Biochemist: What is the target, and where does the binder sit on it?

Structural biologist: It is the flagellar protein FliT from Idiomarina baltica. The site is mostly helical, with a loop between the helices, and mixes hydrophobic and charged side chains. All structures and binding effects here are computed predictions, not laboratory measurements.

Biochemist: The target sequence is: MKEALKQLQTLTQHFEQTVAAEDYAAAELALLQLEKHFTQLPDGWQNDDAIKTELLRVQETLTTYRQALQQAKDTAKDDISRLGKSKKGVKAYTK

The starting binder, a nanobody, is: EVQLVESGGGVVQPGGSLRLSCVASRIDLSLGIMAWYRQTPGNQRDWLATINWSGRTKYADSVKGRFTVSRDNAKNTVYLQMNSLRPEDTALYYCRDILLDYWGQGTLVTVSS

Predicted structure:
Amino acid sequence: MKEALKQLQTLTQHFEQTVAAEDYAAAELALLQLEKHFTQLPDGWQNDDAIKTELLRVQETLTTYRQALQQAKDTAKDDISRLGKSKKGVKAYTK
Amino acid sequence: EVQLVESGGGVVQPGGSLRLSCVASRIDLSLGIMAWYRQTPGNQRDWLATINWSGRTKYADSVKGRFTVSRDNAKNTVYLQMNSLRPEDTALYYCRDILLDYWGQGTLVTVSS
């Protein structure tokens, strides 16, 4: 449990830093590392207060991250609309 | 105030299926980690399944392959699809927001031969 907490703390801090720096490519990678670590948490983590406190920090950062991604997605759609989107050859954005 | 309300429990024959729902109010389930538990009389609540913020799921060995947890963010609802039910699945089923430690009231599932 203590080793899992230390790894979680490190990954959480990194994710927070990438989102604060608005480096969303790095934030995506940091979130993938958090997801991998989450699947490897030892049984009983659901009742460990220290682990849950760190995951609450992830939840707060995730809110900020998702809002920023939605804004960037909306801006990209607006830019494409203003430039006149080609009927052919344009790779679908998204998702 | 935060509420989690389970529904969909009932009586089914062995081999049957049920779909449980957990509707949340005043919290956003898509940002949390939601879980299903069950409890038989005289025993602790047993963890069954978890779904996290990205939709990744994990299952207890006893239900793996038979139960599926899912989420509908637009309805702020978590589901538990239970297939191939057995008499030992008879229990009171709860949903839980793990991080905030809220529990629903439970919905009863009875699998009778």
């Amino acid at each position: 449990m203590k080793e899992a907490l230390k790894q979680l703390q490190t990954l959480t801090q990194h994710f927070e830093q990438t989102v604060a720096a608005e480096d969303y490519a790095a934030a995506e990678l940091a979130l993938l590392q958090l997801e991998k670590h989450f699947t490897q948490l030892p049984d009983g983590w659901q009742n460990d207060d220290a682990i849950k406190t760190e995951l609450l920090r992830v939840q707060e950062t995730l809110t900020t991250y998702r809002q920023a991604l939605q804004q960037a997605k909306d801006t990209a759609k607006d830019d494409i609309s203003r430039l006149g989107k080609s009927k052919k050859g344009v790779k679908a954005y998204t998702k | 105030e935060v509420q989690l309300v389970e529904s969909g429990g009932g009586v089914v024959q062995p081999g049957g299926s049920l779909r449980l729902s957990c509707v949340a109010s005043r919290i956003d389930l898509s940002l949390g980690i939601m879980a299903w538990y069950r409890q038989t009389p005289g025993n602790q609540r047993d963890w069954l399944a978890t779904i996290n913020w990205s939709g990744r799921t994990k299952y207890a060995d006893s239900v793996k392959g038979r139960f599926t947890v899912s989420r509908d963010n637009a309805k702020n609802t978590v589901y538990l699809q239970m297939n191939s039910l057995r008499p030992e699945d008879t229990a009171l089923y709860y949903c839980r927001d793990i991080l905030l430690d809220y529990w629903g009231q439970g919905t009863l599932v009875t699998v009778s031969s």

Numbering runs sequentially along each chain, without an antibody scheme. Does W53L, in CDR2, make the nanobody a weaker binder?

Structural biologist: Yes, far weaker in the prediction. The binder's W53 hydrogen-bonds to target E35 and lies against L55, V58 and L62. With leucine, no reliable pose emerges, perhaps because it is too small to cover that hydrophobic patch.

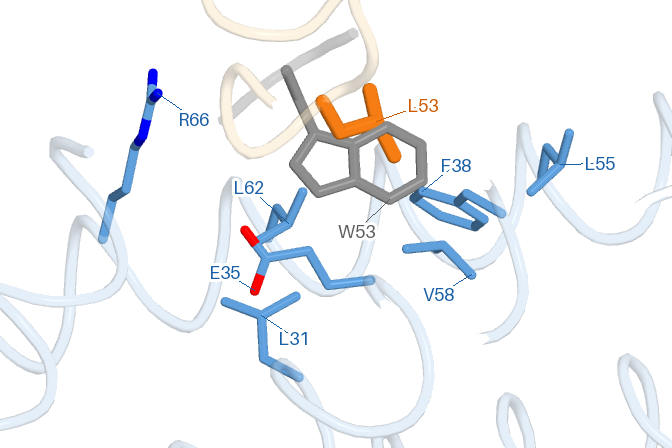
W53L near target E35, L55, V58 and L62, with the old side chain gray, the new one orange and target residues blue. Throughout, dashed lines are the polar contacts of just the one model drawn; the text goes by what most predictions agree on, which may be fewer bonds.

Biochemist: Would the W53H candidate outcompete the working design, meaning our best so far?

Structural biologist: No, it is predicted to lose badly, and its placement is also uncertain. Histidine is aromatic and can hydrogen-bond, but probably lacks tryptophan's broad nonpolar surface.

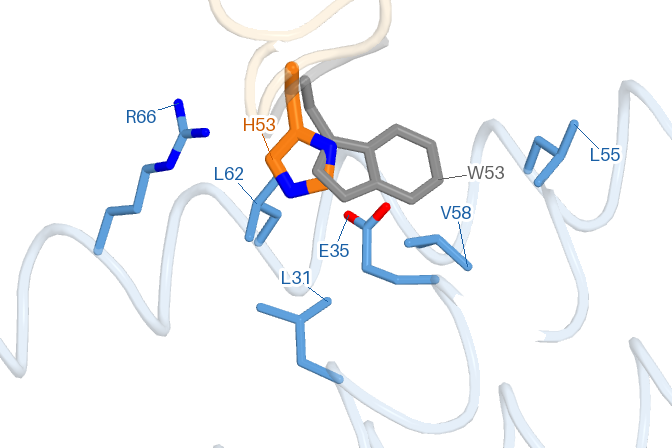
W53H laid onto the earlier design's pose, near target E35, L55, V58 and L62.

Biochemist: Is L99V, in CDR3, worse at binding than the working design?

Structural biologist: No, they are predicted to be comparable. Valine keeps leucine's contacts with target L55 and L56 and trades K52 for Q59. The binder's D101 gains a salt bridge to K52, while its L31 loses a backbone hydrogen bond to Q59. These may offset each other, and leucine stays.

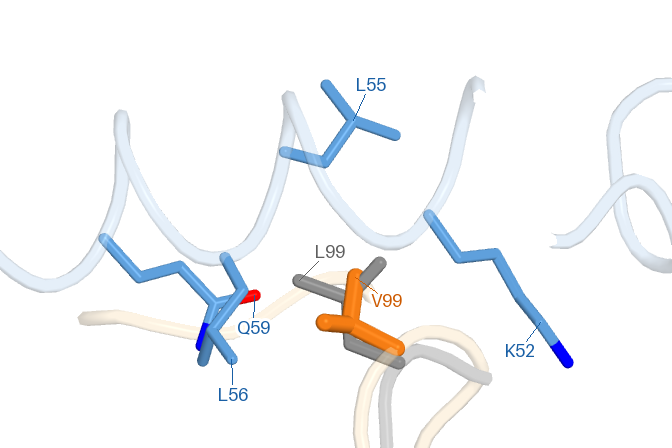
L99V beside target K52, L55, L56 and Q59.

Biochemist: Explain what S54R, in CDR2, does to binding.

Structural biologist: It leaves predicted binding about unchanged. Serine already touches and hydrogen-bonds to target E35. Arginine forms a salt bridge there instead, apparently an even exchange, so we keep serine.

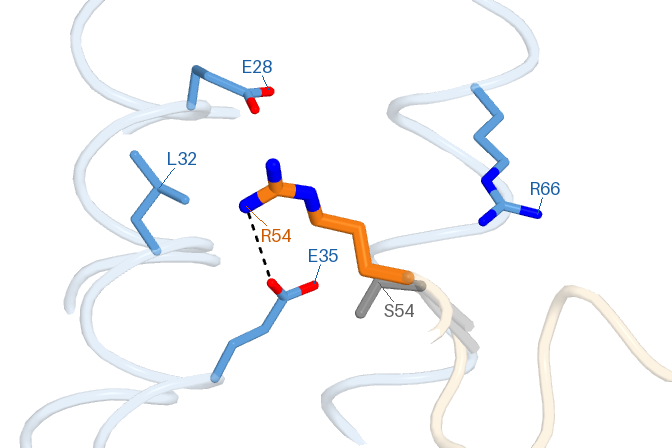
S54R with target E28, L32 and E35.

Biochemist: Does R96L, in CDR3, weaken the binder?

Structural biologist: Yes, the model has it weaker. Arginine sits near the like charge of target K52, but also hydrogen-bonds to N47. Leucine makes no consistent target contact, so losing that bond may cost more than removing the repulsion gains.

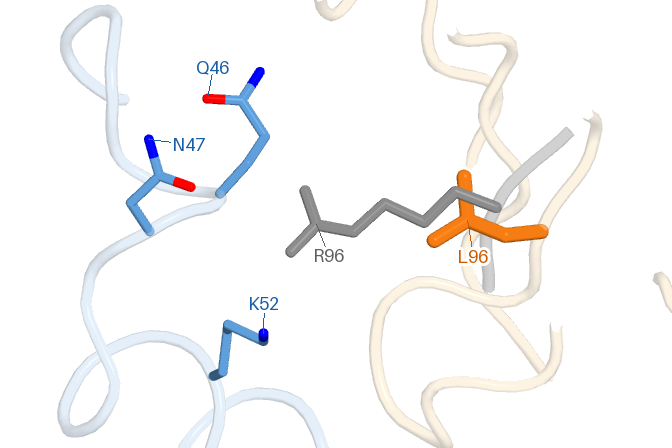
R96L near target Q46, N47 and K52.

Biochemist: Would I33N, in CDR1, outcompete the working design?

Structural biologist: No, it would be expected to lose. Isoleucine rests against target F38 and W45, whereas asparagine only grazes F38, and the binder's L31 loses its backbone bond to Q59. A polar amide seems a poor partner for these aromatic rings.

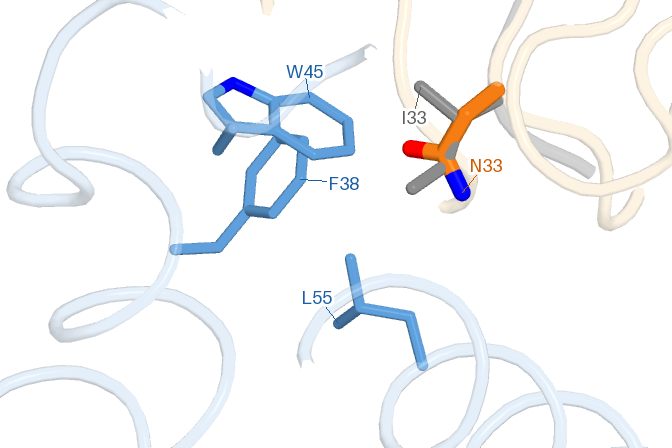
I33N near target F38, W45 and L55.

Biochemist: Is the I98F candidate, changed in CDR3, a worse binder?

Structural biologist: No, it is predicted to be better. Phenylalanine keeps isoleucine's contacts with target W45 and Q46 and also reaches K52, so the larger ring plausibly covers this loop more fully. The binder's R56 gains contact with E35, and its K58 with F38 and L41, although its I33 leaves W45 and its L99 leaves K52. I98F enters the working design.

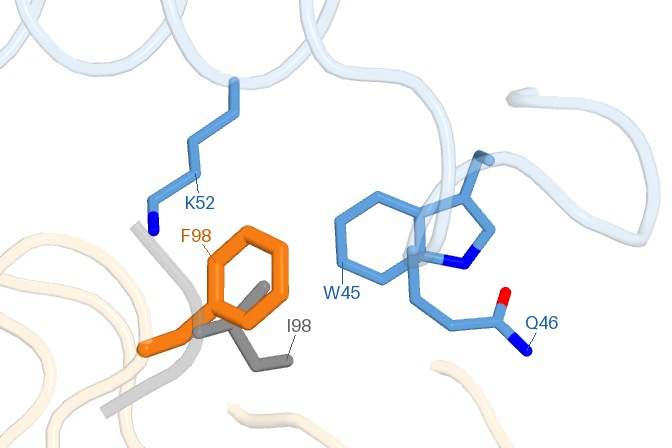
I98F beside target W45, Q46 and K52.

Biochemist: Explain the effect of N52L, in CDR2.

Structural biologist: It enhances predicted binding. In the working design, asparagine packs only against target F38, while leucine meets both F38 and E35. The backbones of binder W53 and S54 now hydrogen-bond to E35, and binder R56 reaches K36. Leucine may suit the aromatic neighbor and help seat the loop. We carry N52L forward with I98F.

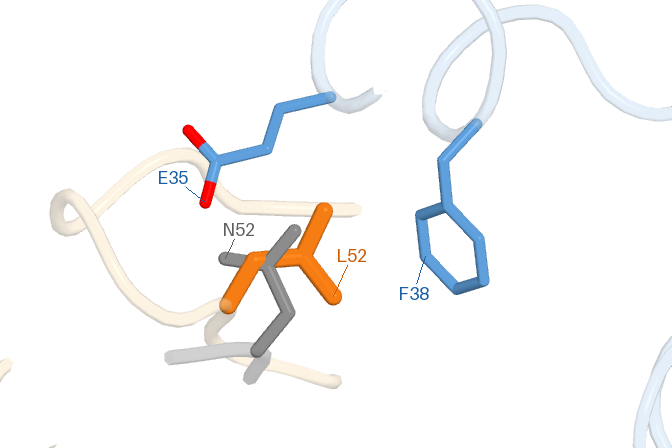
N52L beside target E35 and F38.

Biochemist: Does L99E make it a weaker binder?

Structural biologist: Yes, much weaker by prediction. Leucine now contacts target L55, L56 and Q59, and glutamate gives up L55. The new backbone bonds to E35 disappear too. A charge beside the target's leucines is probably costly.

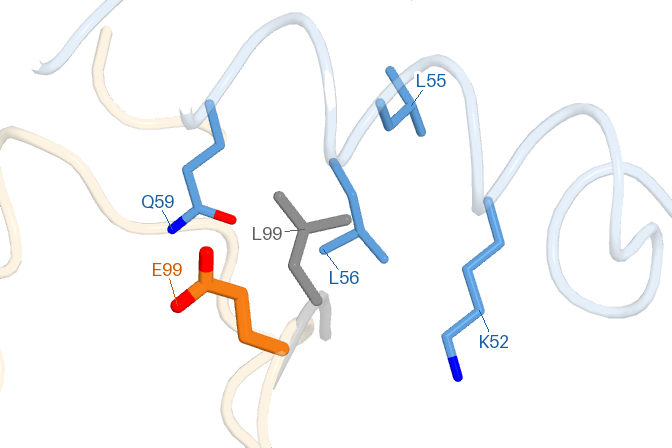
L99E with target K52, L55, L56 and Q59.

Biochemist: Would W53Q outcompete the working design?

Structural biologist: No, it should lose heavily, according to the model. Tryptophan here spans target L31, E35, V58 and L62, with a backbone bond to E35. Glutamine retains only L62. As with leucine and histidine, the likely problem is too little hydrophobic surface.

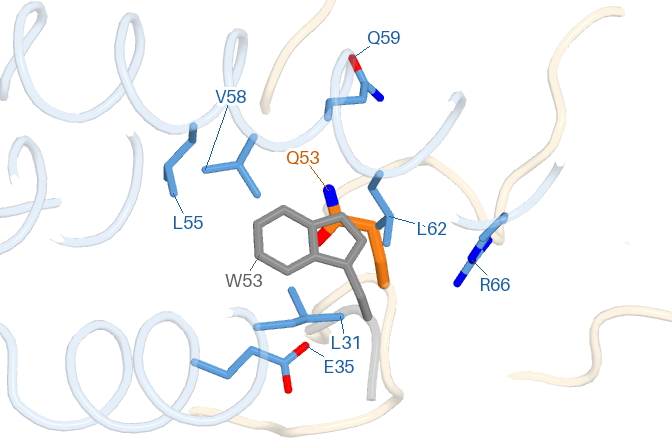
W53Q near target L31, E35, V58 and L62.

Biochemist: Is L52F worse at binding than the working design?

Structural biologist: Yes, far worse in the prediction. Phenylalanine keeps leucine's contact with target E35 but loses F38, which binder W53 now touches. The binder's framework W47 leaves W45, its T50 leaves F38, and its K58 loses a hydrogen bond to the T39 backbone. The ring may be too bulky, displacing its neighbors.

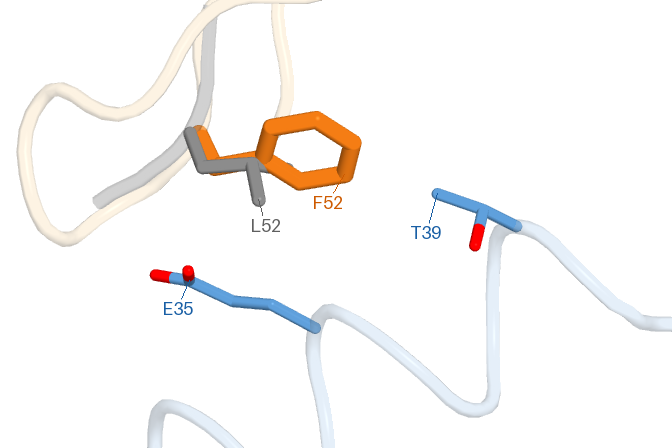
L52F near target E35 and T39, with the old binder laid onto the new pose.

Biochemist: Explain what L99G does.

Structural biologist: It severely impairs predicted binding. Glycine loses target L55 and only brushes L56 and Q59. Hydrogen bonds from binder S30 to R66 and from the binder's L31 backbone to Q59 also go. Since valine was tolerated earlier and glutamate was not, this position appears to need a nonpolar side chain.

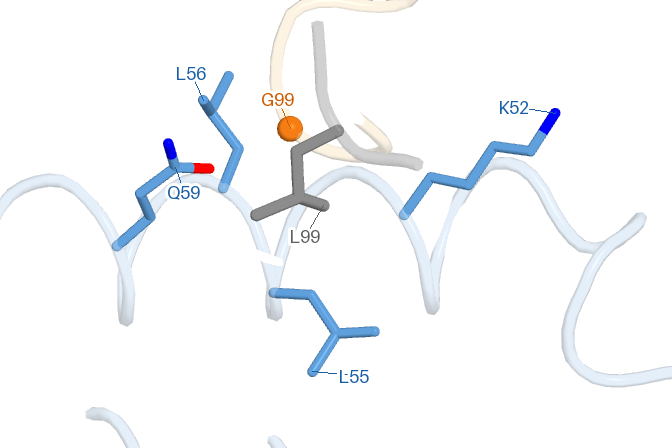
L99G near target L55, L56 and Q59.

Biochemist: Does L52V weaken binding?

Structural biologist: Yes, it is computed to be weaker. Valine still touches target F38 but not E35, and binder W53 loses its backbone bond to E35. Valine seems too short and phenylalanine too large, so leucine stays.

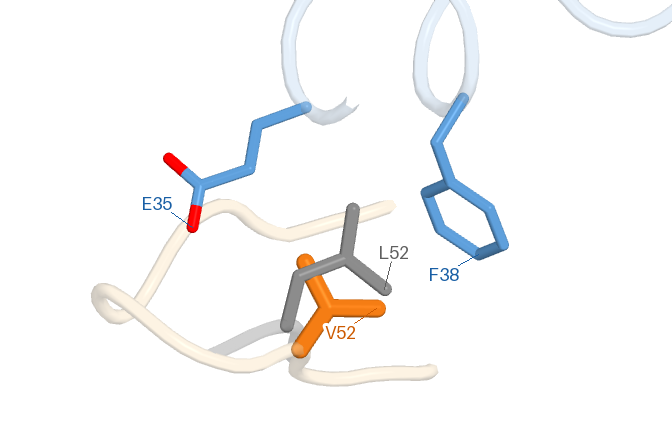
L52V beside target E35 and F38.

Biochemist: Would S54F outcompete the working design?

Structural biologist: Plausibly not; the predictions look evenly matched. Phenylalanine keeps the backbone bond to target E35 and lies across E28, L31, L32 and E35. That extra packing may only compensate for losing serine's side-chain hydrogen bond to E35. Serine remains.

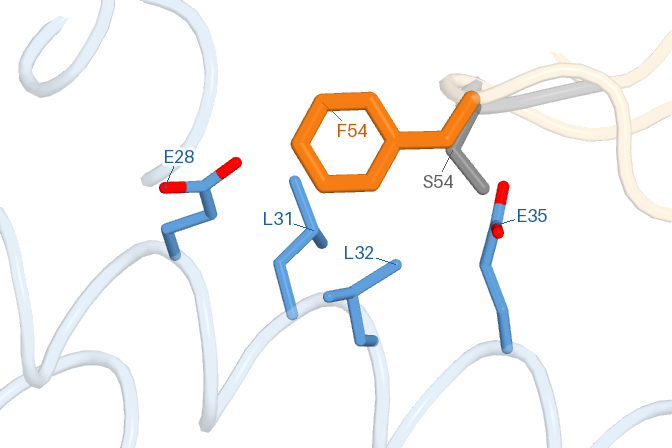
S54F with target E28, L31, L32 and E35.

Biochemist: Is L31A, in the binder's CDR1, worse than the working design?

Structural biologist: No, they are comparable in the model. Leucine touches target L62 and R66 and bonds to Q59 through its backbone, while alanine scarcely reaches Q59 and R66. Binder S30 loses its bond to R66, but binder W53 gains a hydrogen bond and packing with Q59, which may compensate. The substitution is not kept.

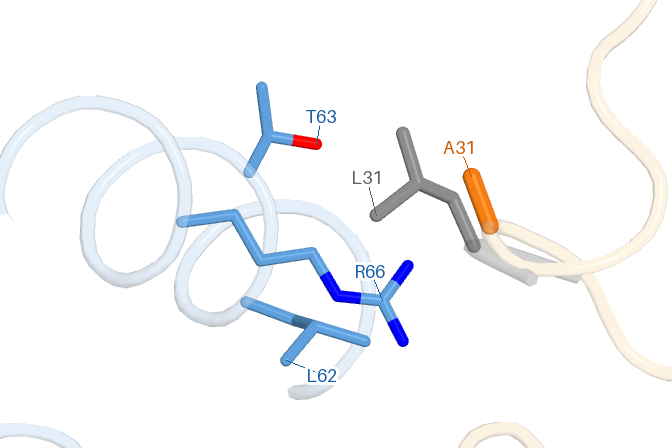
Binder L31A near target L62, T63 and R66.

Biochemist: Explain what S54R does now that I98F and N52L are present.

Structural biologist: It enhances predicted binding and is kept. Where serine bonded only to target E35, arginine keeps the backbone bond, stretches across E28, L31, L32 and E35, and forms a salt bridge with E28. Binder G55 adds a backbone bond to E35, and binder W53 reaches L34. Phenylalanine covered the same residues without benefit, so the charge pairing probably matters. Earlier, arginine paired with E35 and gained nothing; the intervening substitutions may have repositioned the loop.

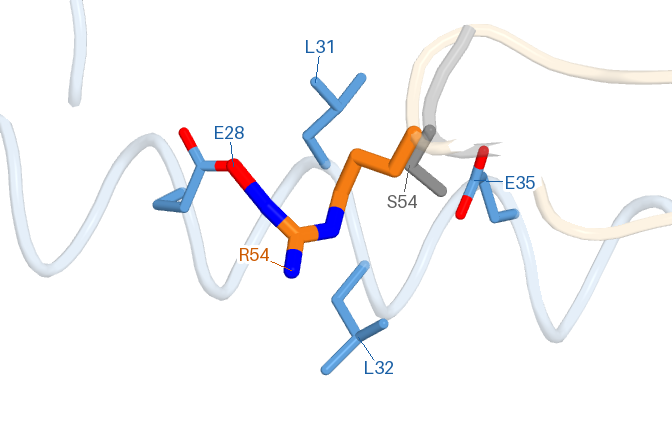
S54R with target E28, L31, L32 and E35.

Biochemist: Which design is best overall?

Structural biologist: The one combining N52L, S54R and I98F. It is predicted to bind far better than the start, with a confidently modelled interface.

Its sequence is: EVQLVESGGGVVQPGGSLRLSCVASRIDLSLGIMAWYRQTPGNQRDWLATILWRGRTKYADSVKGRFTVSRDNAKNTVYLQMNSLRPEDTALYYCRDFLLDYWGQGTLVTVSS

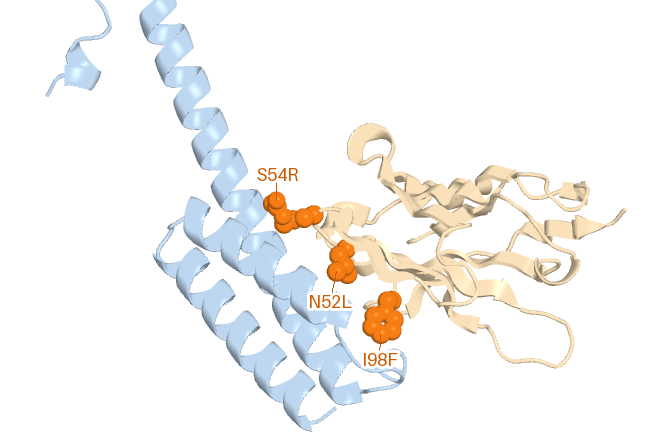
The final complex, with the target pale blue, the binder pale orange and side chains that differ from the start as orange spheres.

Biochemist: So what does this target want from a binder?

Structural biologist: The predictions favor a hydrophobic center with well-placed polar contacts around it. Binder position 53 wants tryptophan, over target L31, L34, L55, V58 and L62. Position 52 wants leucine beside target F38, with the CDR2 backbone hydrogen-bonding to E35. Isoleucine suits position 33, also against F38, and phenylalanine suits 98, against W45 and Q46. Position 99 needs an aliphatic side chain against target L55 and L56. Arginine helps at 54 when it can reach target E28, while position 31 tolerates alanine.

The predictions argue against smaller residues at 53, valine or phenylalanine at 52, asparagine at 33, glutamate or glycine at 99, and swapping the binder's R96 for leucine just to remove a like charge.